The target is a single-stranded DNA-binding protein from Anaerocolumna, or possibly one domain of it. The site is mostly β-strand, with adjoining loops and a little helix, and it mixes aromatic, aliphatic and charged side chains.

Target sequence: MNKAVLMGRLTRNPVVRVSTKGLPFAGFTLAVIRRIENNGEEETDYIKCITFDKQAEFAKKYIKQGSKILVVGRMQNYSYIGNNGQSILGLQIIVEEVEFAESKVR

The binder is an antibody Fv, numbered sequentially along each chain.

Starting design: VH: EVQLVESGGGVVQPGGSLRLSCAASGFTSEYDAMSWIRQAPGKGLEWVSGILVYLNIIYYRDSVKGRFTISRDNSRKTLYLQMNSLRAEDTAVYYCARADPDDWPTFIAHYWGQGTTVTVSS VL: DIVMTQTPLSLPVTPGEPASISCRSNQDSSESNVNNDVEWYLQKPGQSPRLLIYKTSDRYSGVPDRFSGSGAGTDFTLRISRVEAEDVGVYYCMQQGETTFTFGQGTKVDIK

Predicted complex (target, then binder):
Amino acid sequence: MNKAVLMGRLTRNPVVRVSTKGLPFAGFTLAVIRRIENNGEEETDYIKCITFDKQAEFAKKYIKQGSKILVVGRMQNYSYIGNNGQSILGLQIIVEEVEFAESKVR
Amino acid sequence: EVQLVESGGGVVQPGGSLRLSCAASGFTSEYDAMSWIRQAPGKGLEWVSGILVYLNIIYYRDSVKGRFTISRDNSRKTLYLQMNSLRAEDTAVYYCARADPDDWPTFIAHYWGQGTTVTVSS
Amino acid sequence: DIVMTQTPLSLPVTPGEPASISCRSNQDSSESNVNNDVEWYLQKPGQSPRLLIYKTSDRYSGVPDRFSGSGAGTDFTLRISRVEAEDVGVYYCMQQGETTFTFGQGTKVDIK
Repeated sequence: MNKAVLMGRLTRNPVVRVSTKGLPFAGFTLAVIRRIENNGEEETDYIKCITFDKQAEFAKKYIKQGSKILVVGRMQNYSYIGNNGQSILGLQIIVEEVEFAESKVR
Repeated sequence: EVQLVESGGGVVQPGGSLRLSCAASGFTSEYDAMSWIRQAPGKGLEWVSGILVYLNIIYYRDSVKGRFTISRDNSRKTLYLQMNSLRAEDTAVYYCARADPDDWPTFIAHYWGQGTTVTVSS
Repeated sequence: DIVMTQTPLSLPVTPGEPASISCRSNQDSSESNVNNDVEWYLQKPGQSPRLLIYKTSDRYSGVPDRFSGSGAGTDFTLRISRVEAEDVGVYYCMQQGETTFTFGQGTKVDIK
């Protein structure tokens, strides 16, 4: 089983691309606040998210820098060689579900 | 540092064809975004074509659509640009560029090759 | 189509002084056809271009801190706080849309 549930705010507008067949996909980064025990300070985790198809359509139409969203998806690693020849390992979330986390809503 | 080496440039008559190659060292990610960017003599940079390797998503500038084909051989880590029906305005130095996977799906050119020259003249 | 207009097209500089290059998009970054971010590239004489700034304001690895980027909407600026002789070359901004990708015309920076 591989599942992640995150709630956070977009650091920037999504980067949206549209395939030659007209289907959107998008990448964005969530700022996810982590409370630090003992002194109440907050740390921020920056989590890269990628959307396809229906979730990317939602991202294209409705979310922007500062939007607070809930993301459910799976973690996926990737690797590449950096500037200095070093191996770099990254993690990202392949988004399966997205919704507003603070819209007023109901 | 990551190395990109272009080859396959040359002199060709209008209507002719050339195939450019870009060999990339040390890169294993399926989340590459790679581009061809050209520069005509004495002119500025012009984006020509790009590929998002994951899902093989491809873009062309309008002026080359139908004439140029970008592709990537995943096993050899080589980017290609097949150029057909070449015109004088395609004369340029052609650069290969690559983005780090961290910024997928952008075509930020983090790495550039040295370029290969294409000359289209009669 | 995205059009990126750079000003000035030619910028004579004196070493030690600040310099600025402007880049203007014909489309607001809040519109659906462009992404919010601009890159800046430098092509030194006889060399391939290299990345200086991405995401409007982030310096690429190895770029000196005298280079900074800023901007929002349609207007973006590259600043060099204290020009050095090695900074000569042609500077390009670039913006990406959903399916289109456009460089500015370039700004040639040269020593007075």

Every structure here, and every gain, loss or tie, is computed rather than measured. Each design mutates the best one so far, called the template, and is compared with it.

Binding is evaluated for heavy-chain S29G + R98K with light-chain S61K, which is predicted to hurt it. Glycine stays near target S79 and Y80 but no longer grazes Y78, and the lysines give up faint contacts with target I81 and N83. Heavy-chain D100 and D102 also lose packing against those tyrosines, which may matter more.

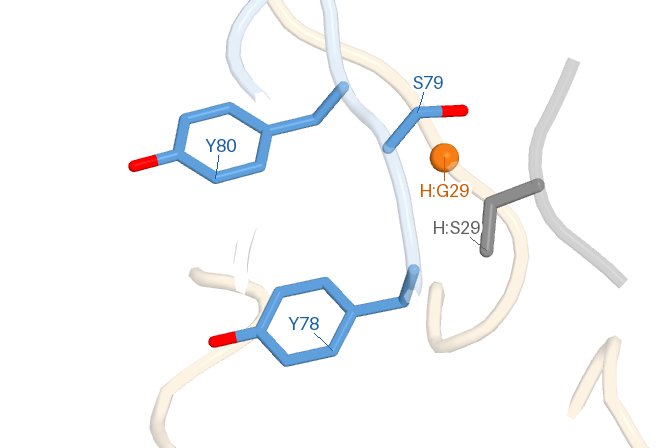
Heavy-chain S29G beside target Y78, S79 and Y80, with the old side chain gray, the new one orange and target residues blue. These views use one predicted model apiece and draw its polar contacts as dashes; a bond that most other predictions lack is treated as absent in the text.

Predicted affinity following heavy-chain I57L with light-chain N36L + Q96E turns out about unchanged. Like isoleucine, L57 rests against target S19 and F25. E96 turns a hydrogen bond to target R17 into a salt bridge, without net benefit, while L36 loses a marginal contact with target N13.

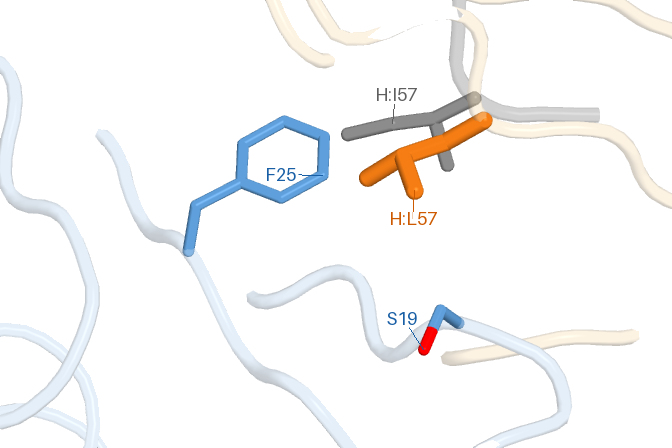
Heavy-chain I57L with target S19 and F25.

The light-chain N36F + F101L change is predicted to hurt binding badly. The F101 ring lies against target R17, which leucine only brushes, and F36 finds no lasting partner. Aromatic rings suit arginine's flat, charged end, so the lost ring is a plausible cause, though the bulk of F36 could contribute.

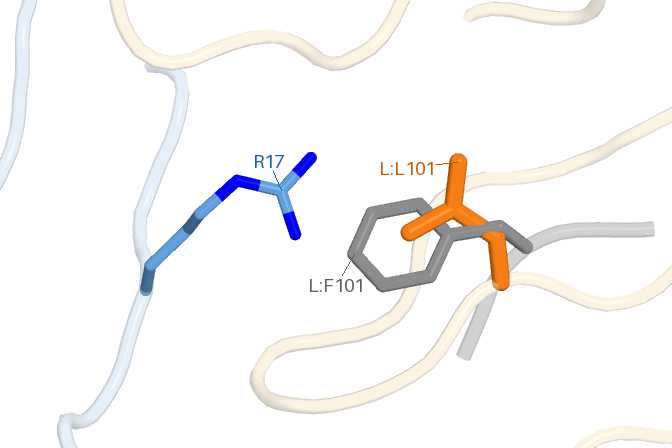
Light-chain F101L with target R17.

It seems from the modelling that the heavy-chain L55R + D100S variant binds more strongly than the template. Arginine keeps leucine's contact with target F52 and brings positive charge near target D53. Serine loosens the contact with target Y80 but removes a negative charge. Either could explain the gain, and this design becomes the template.

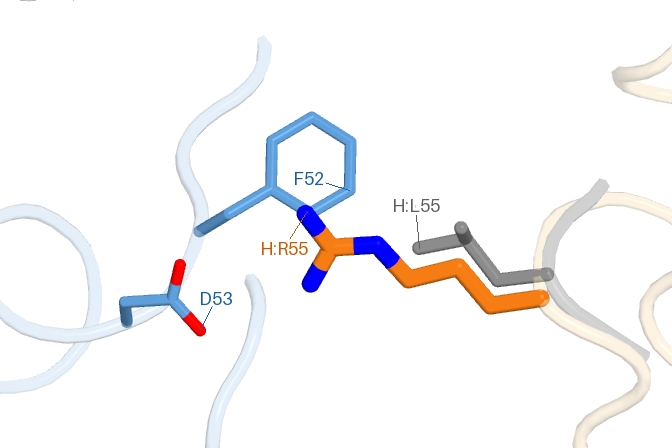
Heavy-chain L55R with target F52 and D53.

Light-chain N33W + E98D is likely a setback in predicted binding. Where asparagine skims target P14, tryptophan settles against V15 and V16. The shorter D98, however, trades packing with target V16 and V18 and a salt bridge to K60 for a backbone hydrogen bond with R17. Keeping the charge apparently cannot replace reach.

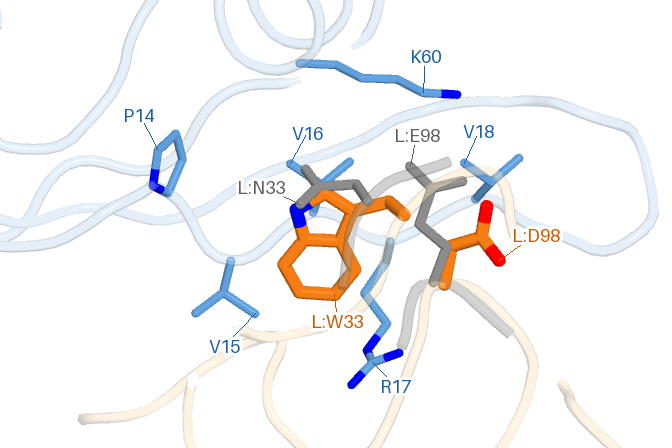
Light-chain N33W + E98D with target P14, V15, V16, R17, V18 and K60.

The thing to know about heavy-chain R55K with light-chain T99F is that it leaves the modelled interaction about as strong. Lysine loses contact with target F52, and F99 drops threonine's slight touch on V18. Retained charge at heavy-chain 55, or new light-chain hydrogen bonds to target R12 and N13, may cushion these losses.

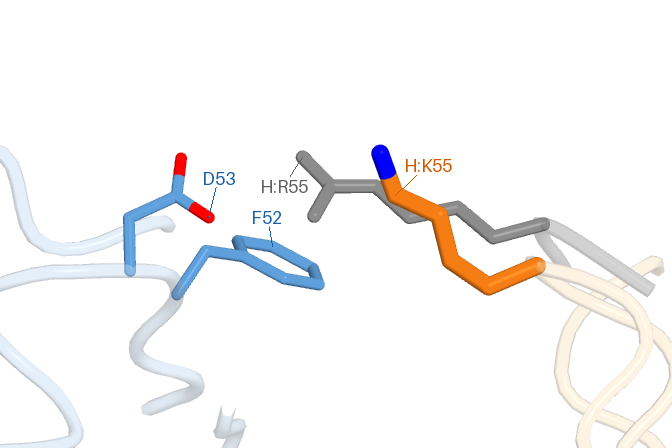
Heavy-chain R55K with target F52 and D53.

Evaluating heavy-chain W104F with light-chain Y60F + T99S shows neither help nor harm to predicted binding. F104 still covers target F25 and I50, though it loses F52 and a backbone hydrogen bond to K48. The light-chain mutations shed only faint contacts. A smaller ring seems sufficient for this hydrophobic patch.

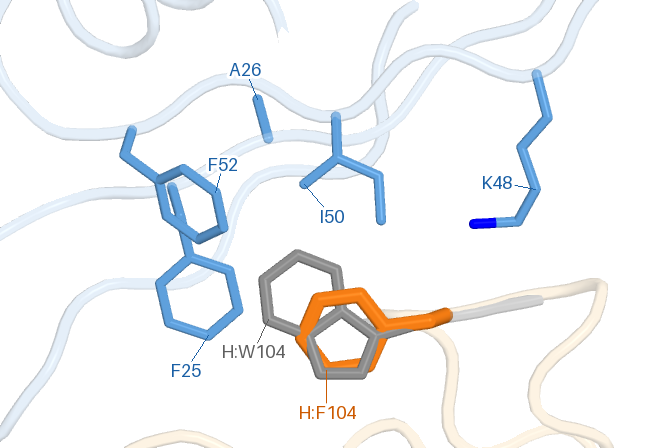
Heavy-chain W104F with target F25, A26, K48, I50 and F52.

Computed affinity following heavy-chain D102I + P105D with light-chain E98F turns out far lower. I102 abandons hydrogen bonds to target K48, Y78 and Y80. D105 loses proline's snug contact with target V15, R17 and F25, and the pose shifts. F98 keeps the contacts with target V16 and V18, though not the K60 salt bridge, so the disrupted heavy-chain CDR3 is the likelier cause.

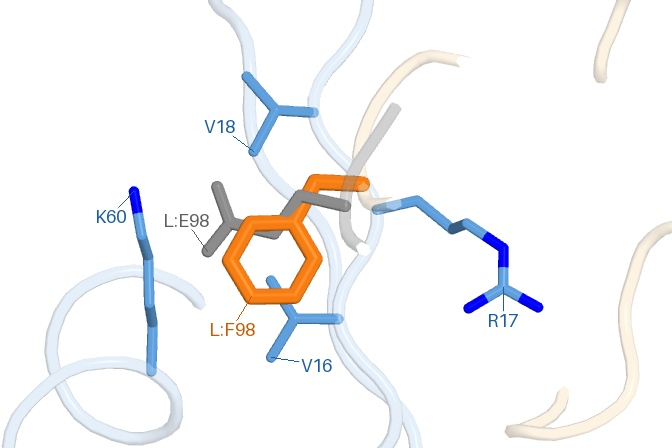
Light-chain E98F with target V16, R17, V18 and K60.

The heavy-chain Y111H change with light-chain E98Y is neutral for predicted binding. Histidine gives up tyrosine's hydrogen bond and most of its contact with target N83. Y98 lies against target V16, V18 and K60 and forms a backbone hydrogen bond with V18, apparently making the salt bridge dispensable.

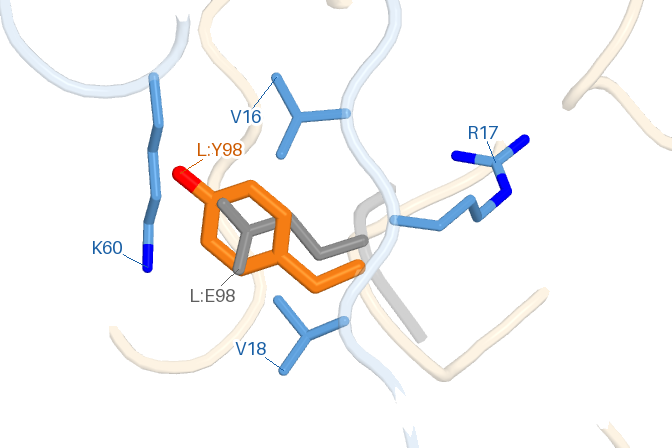
Light-chain E98Y with target V16, R17, V18 and K60.

The variant with heavy-chain D102S and light-chain N33G seems to bind about as strongly as the template in the model. Serine loses the hydrogen bonds to target Y78 and Y80, yet still touches Y78 and keeps the backbone bond to K48. G33 makes only glancing contacts. The acid at heavy-chain 102 therefore looks replaceable by a small polar residue.

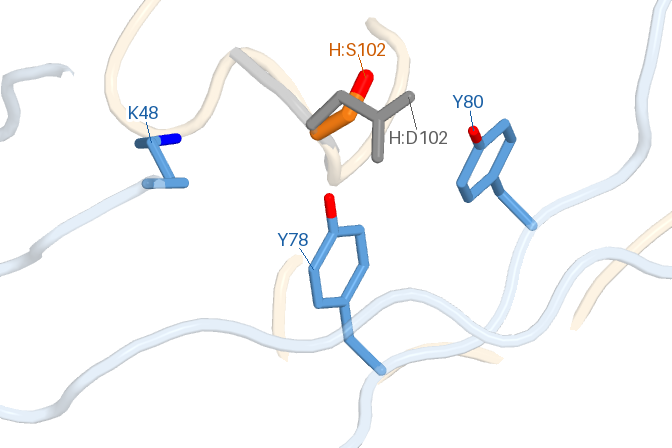
Heavy-chain D102S with target K48, Y78 and Y80.

Heavy-chain Y59N with light-chain Y60D + E98N is likely a step back for computed affinity. N59 loses tyrosine's packing and hydrogen bond with target V18, and D60 loses a faint touch on N83. N98 also lets go of target V18, along with K60. Shortening both side chains that hold V18 plausibly explains the decline.

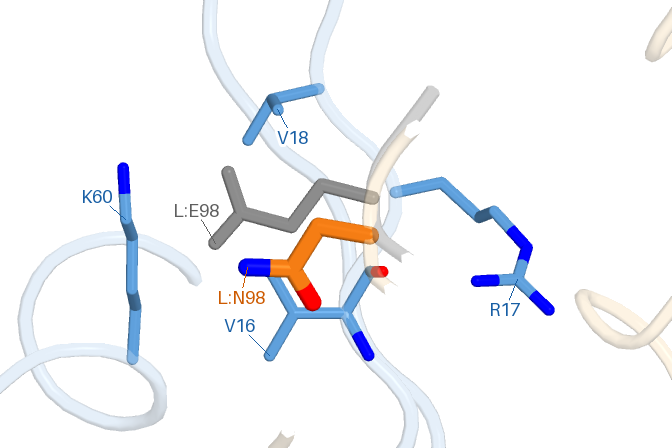
Light-chain E98N with target V16, R17, V18 and K60.

The thing to know about heavy-chain S29R + T106V is that it weakens the predicted interaction. R29 loses a backbone hydrogen bond with target S79. V106 meets target V15 just as threonine does, but lacks the hydroxyl. Packing against target I50 and R12 also slips elsewhere, leaving the cause unclear.

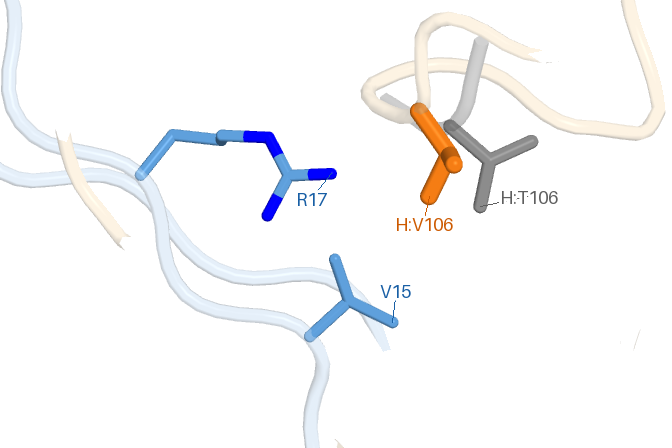
Heavy-chain T106V with target V15 and R17.

When heavy-chain Y59D with light-chain S61T is evaluated, predicted binding suffers. Aspartate cannot reproduce tyrosine's packing against target V18 or its hydrogen bond to that residue's backbone. Light-chain 61 has no lasting target contact before or after, which points to the missing tyrosine.

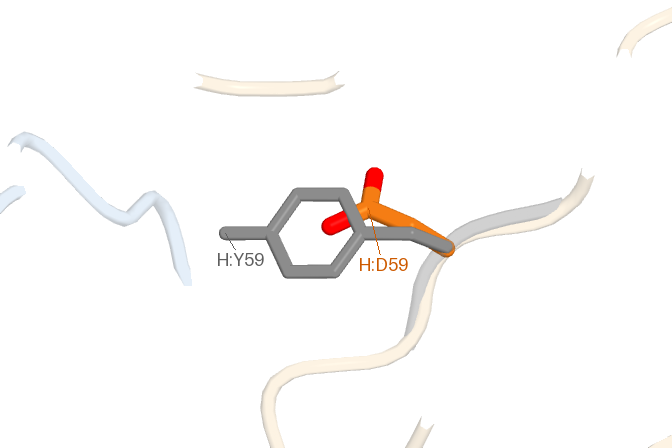
Heavy-chain Y59D, with the old binder laid onto the new pose and no target residue close enough to draw.

Modelled affinity following heavy-chain P101V with light-chain T56D turns out lower. Valine still meets target Y78 and Y80, but the backbone bond to K48 disappears, as does the bond from heavy-chain D102 to target Y80. Proline may hold this loop in shape, although D56 also loses a slight contact with target R12.

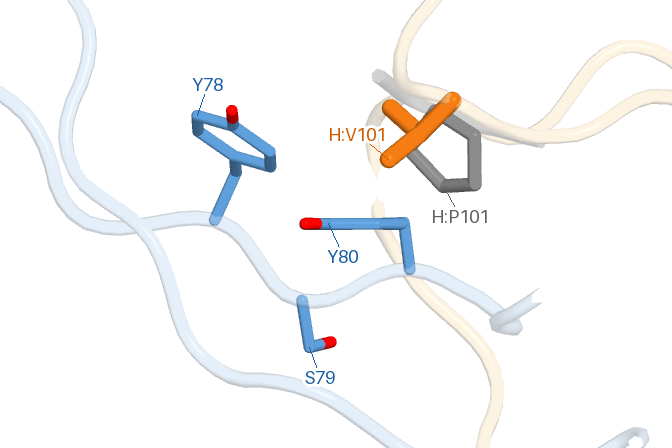
Heavy-chain P101V with target Y78, S79 and Y80.

The heavy-chain Y31N change with light-chain E98Y is predicted to be neutral. N31 exchanges tyrosine's contacts with target I50 and Q76 for packing against Y78 and a hydrogen bond to Q92. Y98 again spans target V16, V18 and K60, supporting tyrosine as a substitute for glutamate.

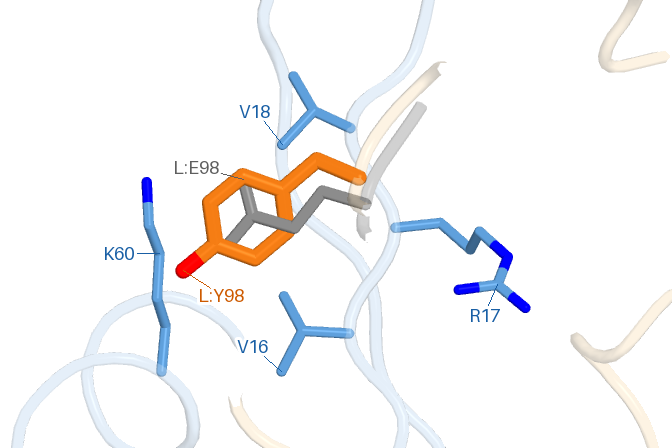
Light-chain E98Y with target V16, R17, V18 and K60.

It seems that the heavy-chain S29K + L52I + I57V variant binds more strongly than the template, as modelled. I52 keeps leucine's contact with target F25, and V57 keeps F25 while moving from S19 to R17. Heavy-chain F107 also meets target R17, whereas K29 loses the backbone bond with S79. Compact, β-branched residues may fit better here, but no mutation is tested alone. This design becomes the template.

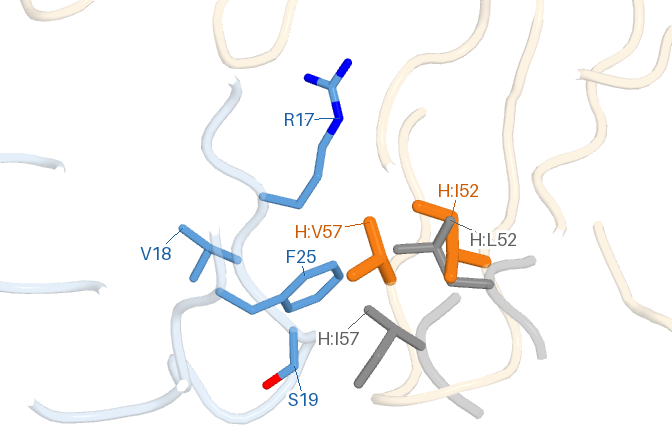
Heavy-chain I57V + L52I with target R17, V18, S19 and F25.

That last design is the best overall, with far better predicted binding than the start and a confidently modelled interface. It carries heavy-chain S29K + L52I + L55R + I57V + D100S, and its R55 now forms a salt bridge with target D53.

Final design: VH: EVQLVESGGGVVQPGGSLRLSCAASGFTKEYDAMSWIRQAPGKGLEWVSGIIVYRNVIYYRDSVKGRFTISRDNSRKTLYLQMNSLRAEDTAVYYCARASPDDWPTFIAHYWGQGTTVTVSS VL: DIVMTQTPLSLPVTPGEPASISCRSNQDSSESNVNNDVEWYLQKPGQSPRLLIYKTSDRYSGVPDRFSGSGAGTDFTLRISRVEAEDVGVYYCMQQGETTFTFGQGTKVDIK

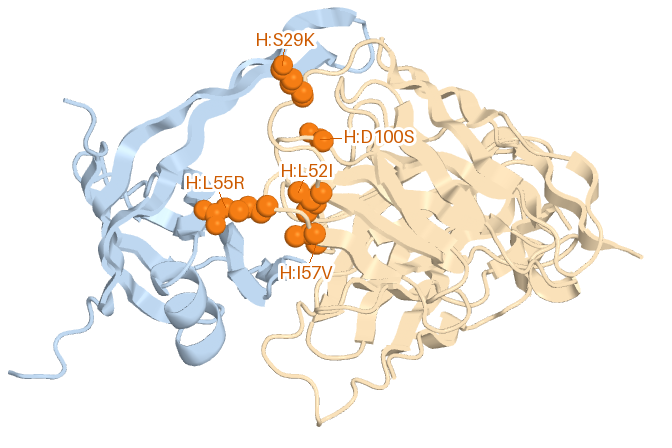
The final complex, with the target pale blue, the binder pale orange and side chains that differ from the start as orange spheres.

For this target, the predictions favor enclosing R17 and covering the hydrophobic surface around F25. That means aromatic rings at light-chain 101 and heavy-chain 59, proline at heavy-chain 105, compact aliphatic residues at heavy-chain 52 and 57, and tryptophan or phenylalanine at heavy-chain 104. Near target F52 and D53, they favor a positive side chain at heavy-chain 55. Near target K48, Y78 and Y80, they favor proline at heavy-chain 101, followed by aspartate or serine. Light-chain 98 does best with glutamate or tyrosine, although its contacts fade in the final model.

The changes to avoid are short polar residues at heavy-chain 59 or light-chain 98, loss of the ring at light-chain 101, and replacement of either heavy-chain CDR3 proline. Because every design combines mutations, these single-position preferences remain inferences.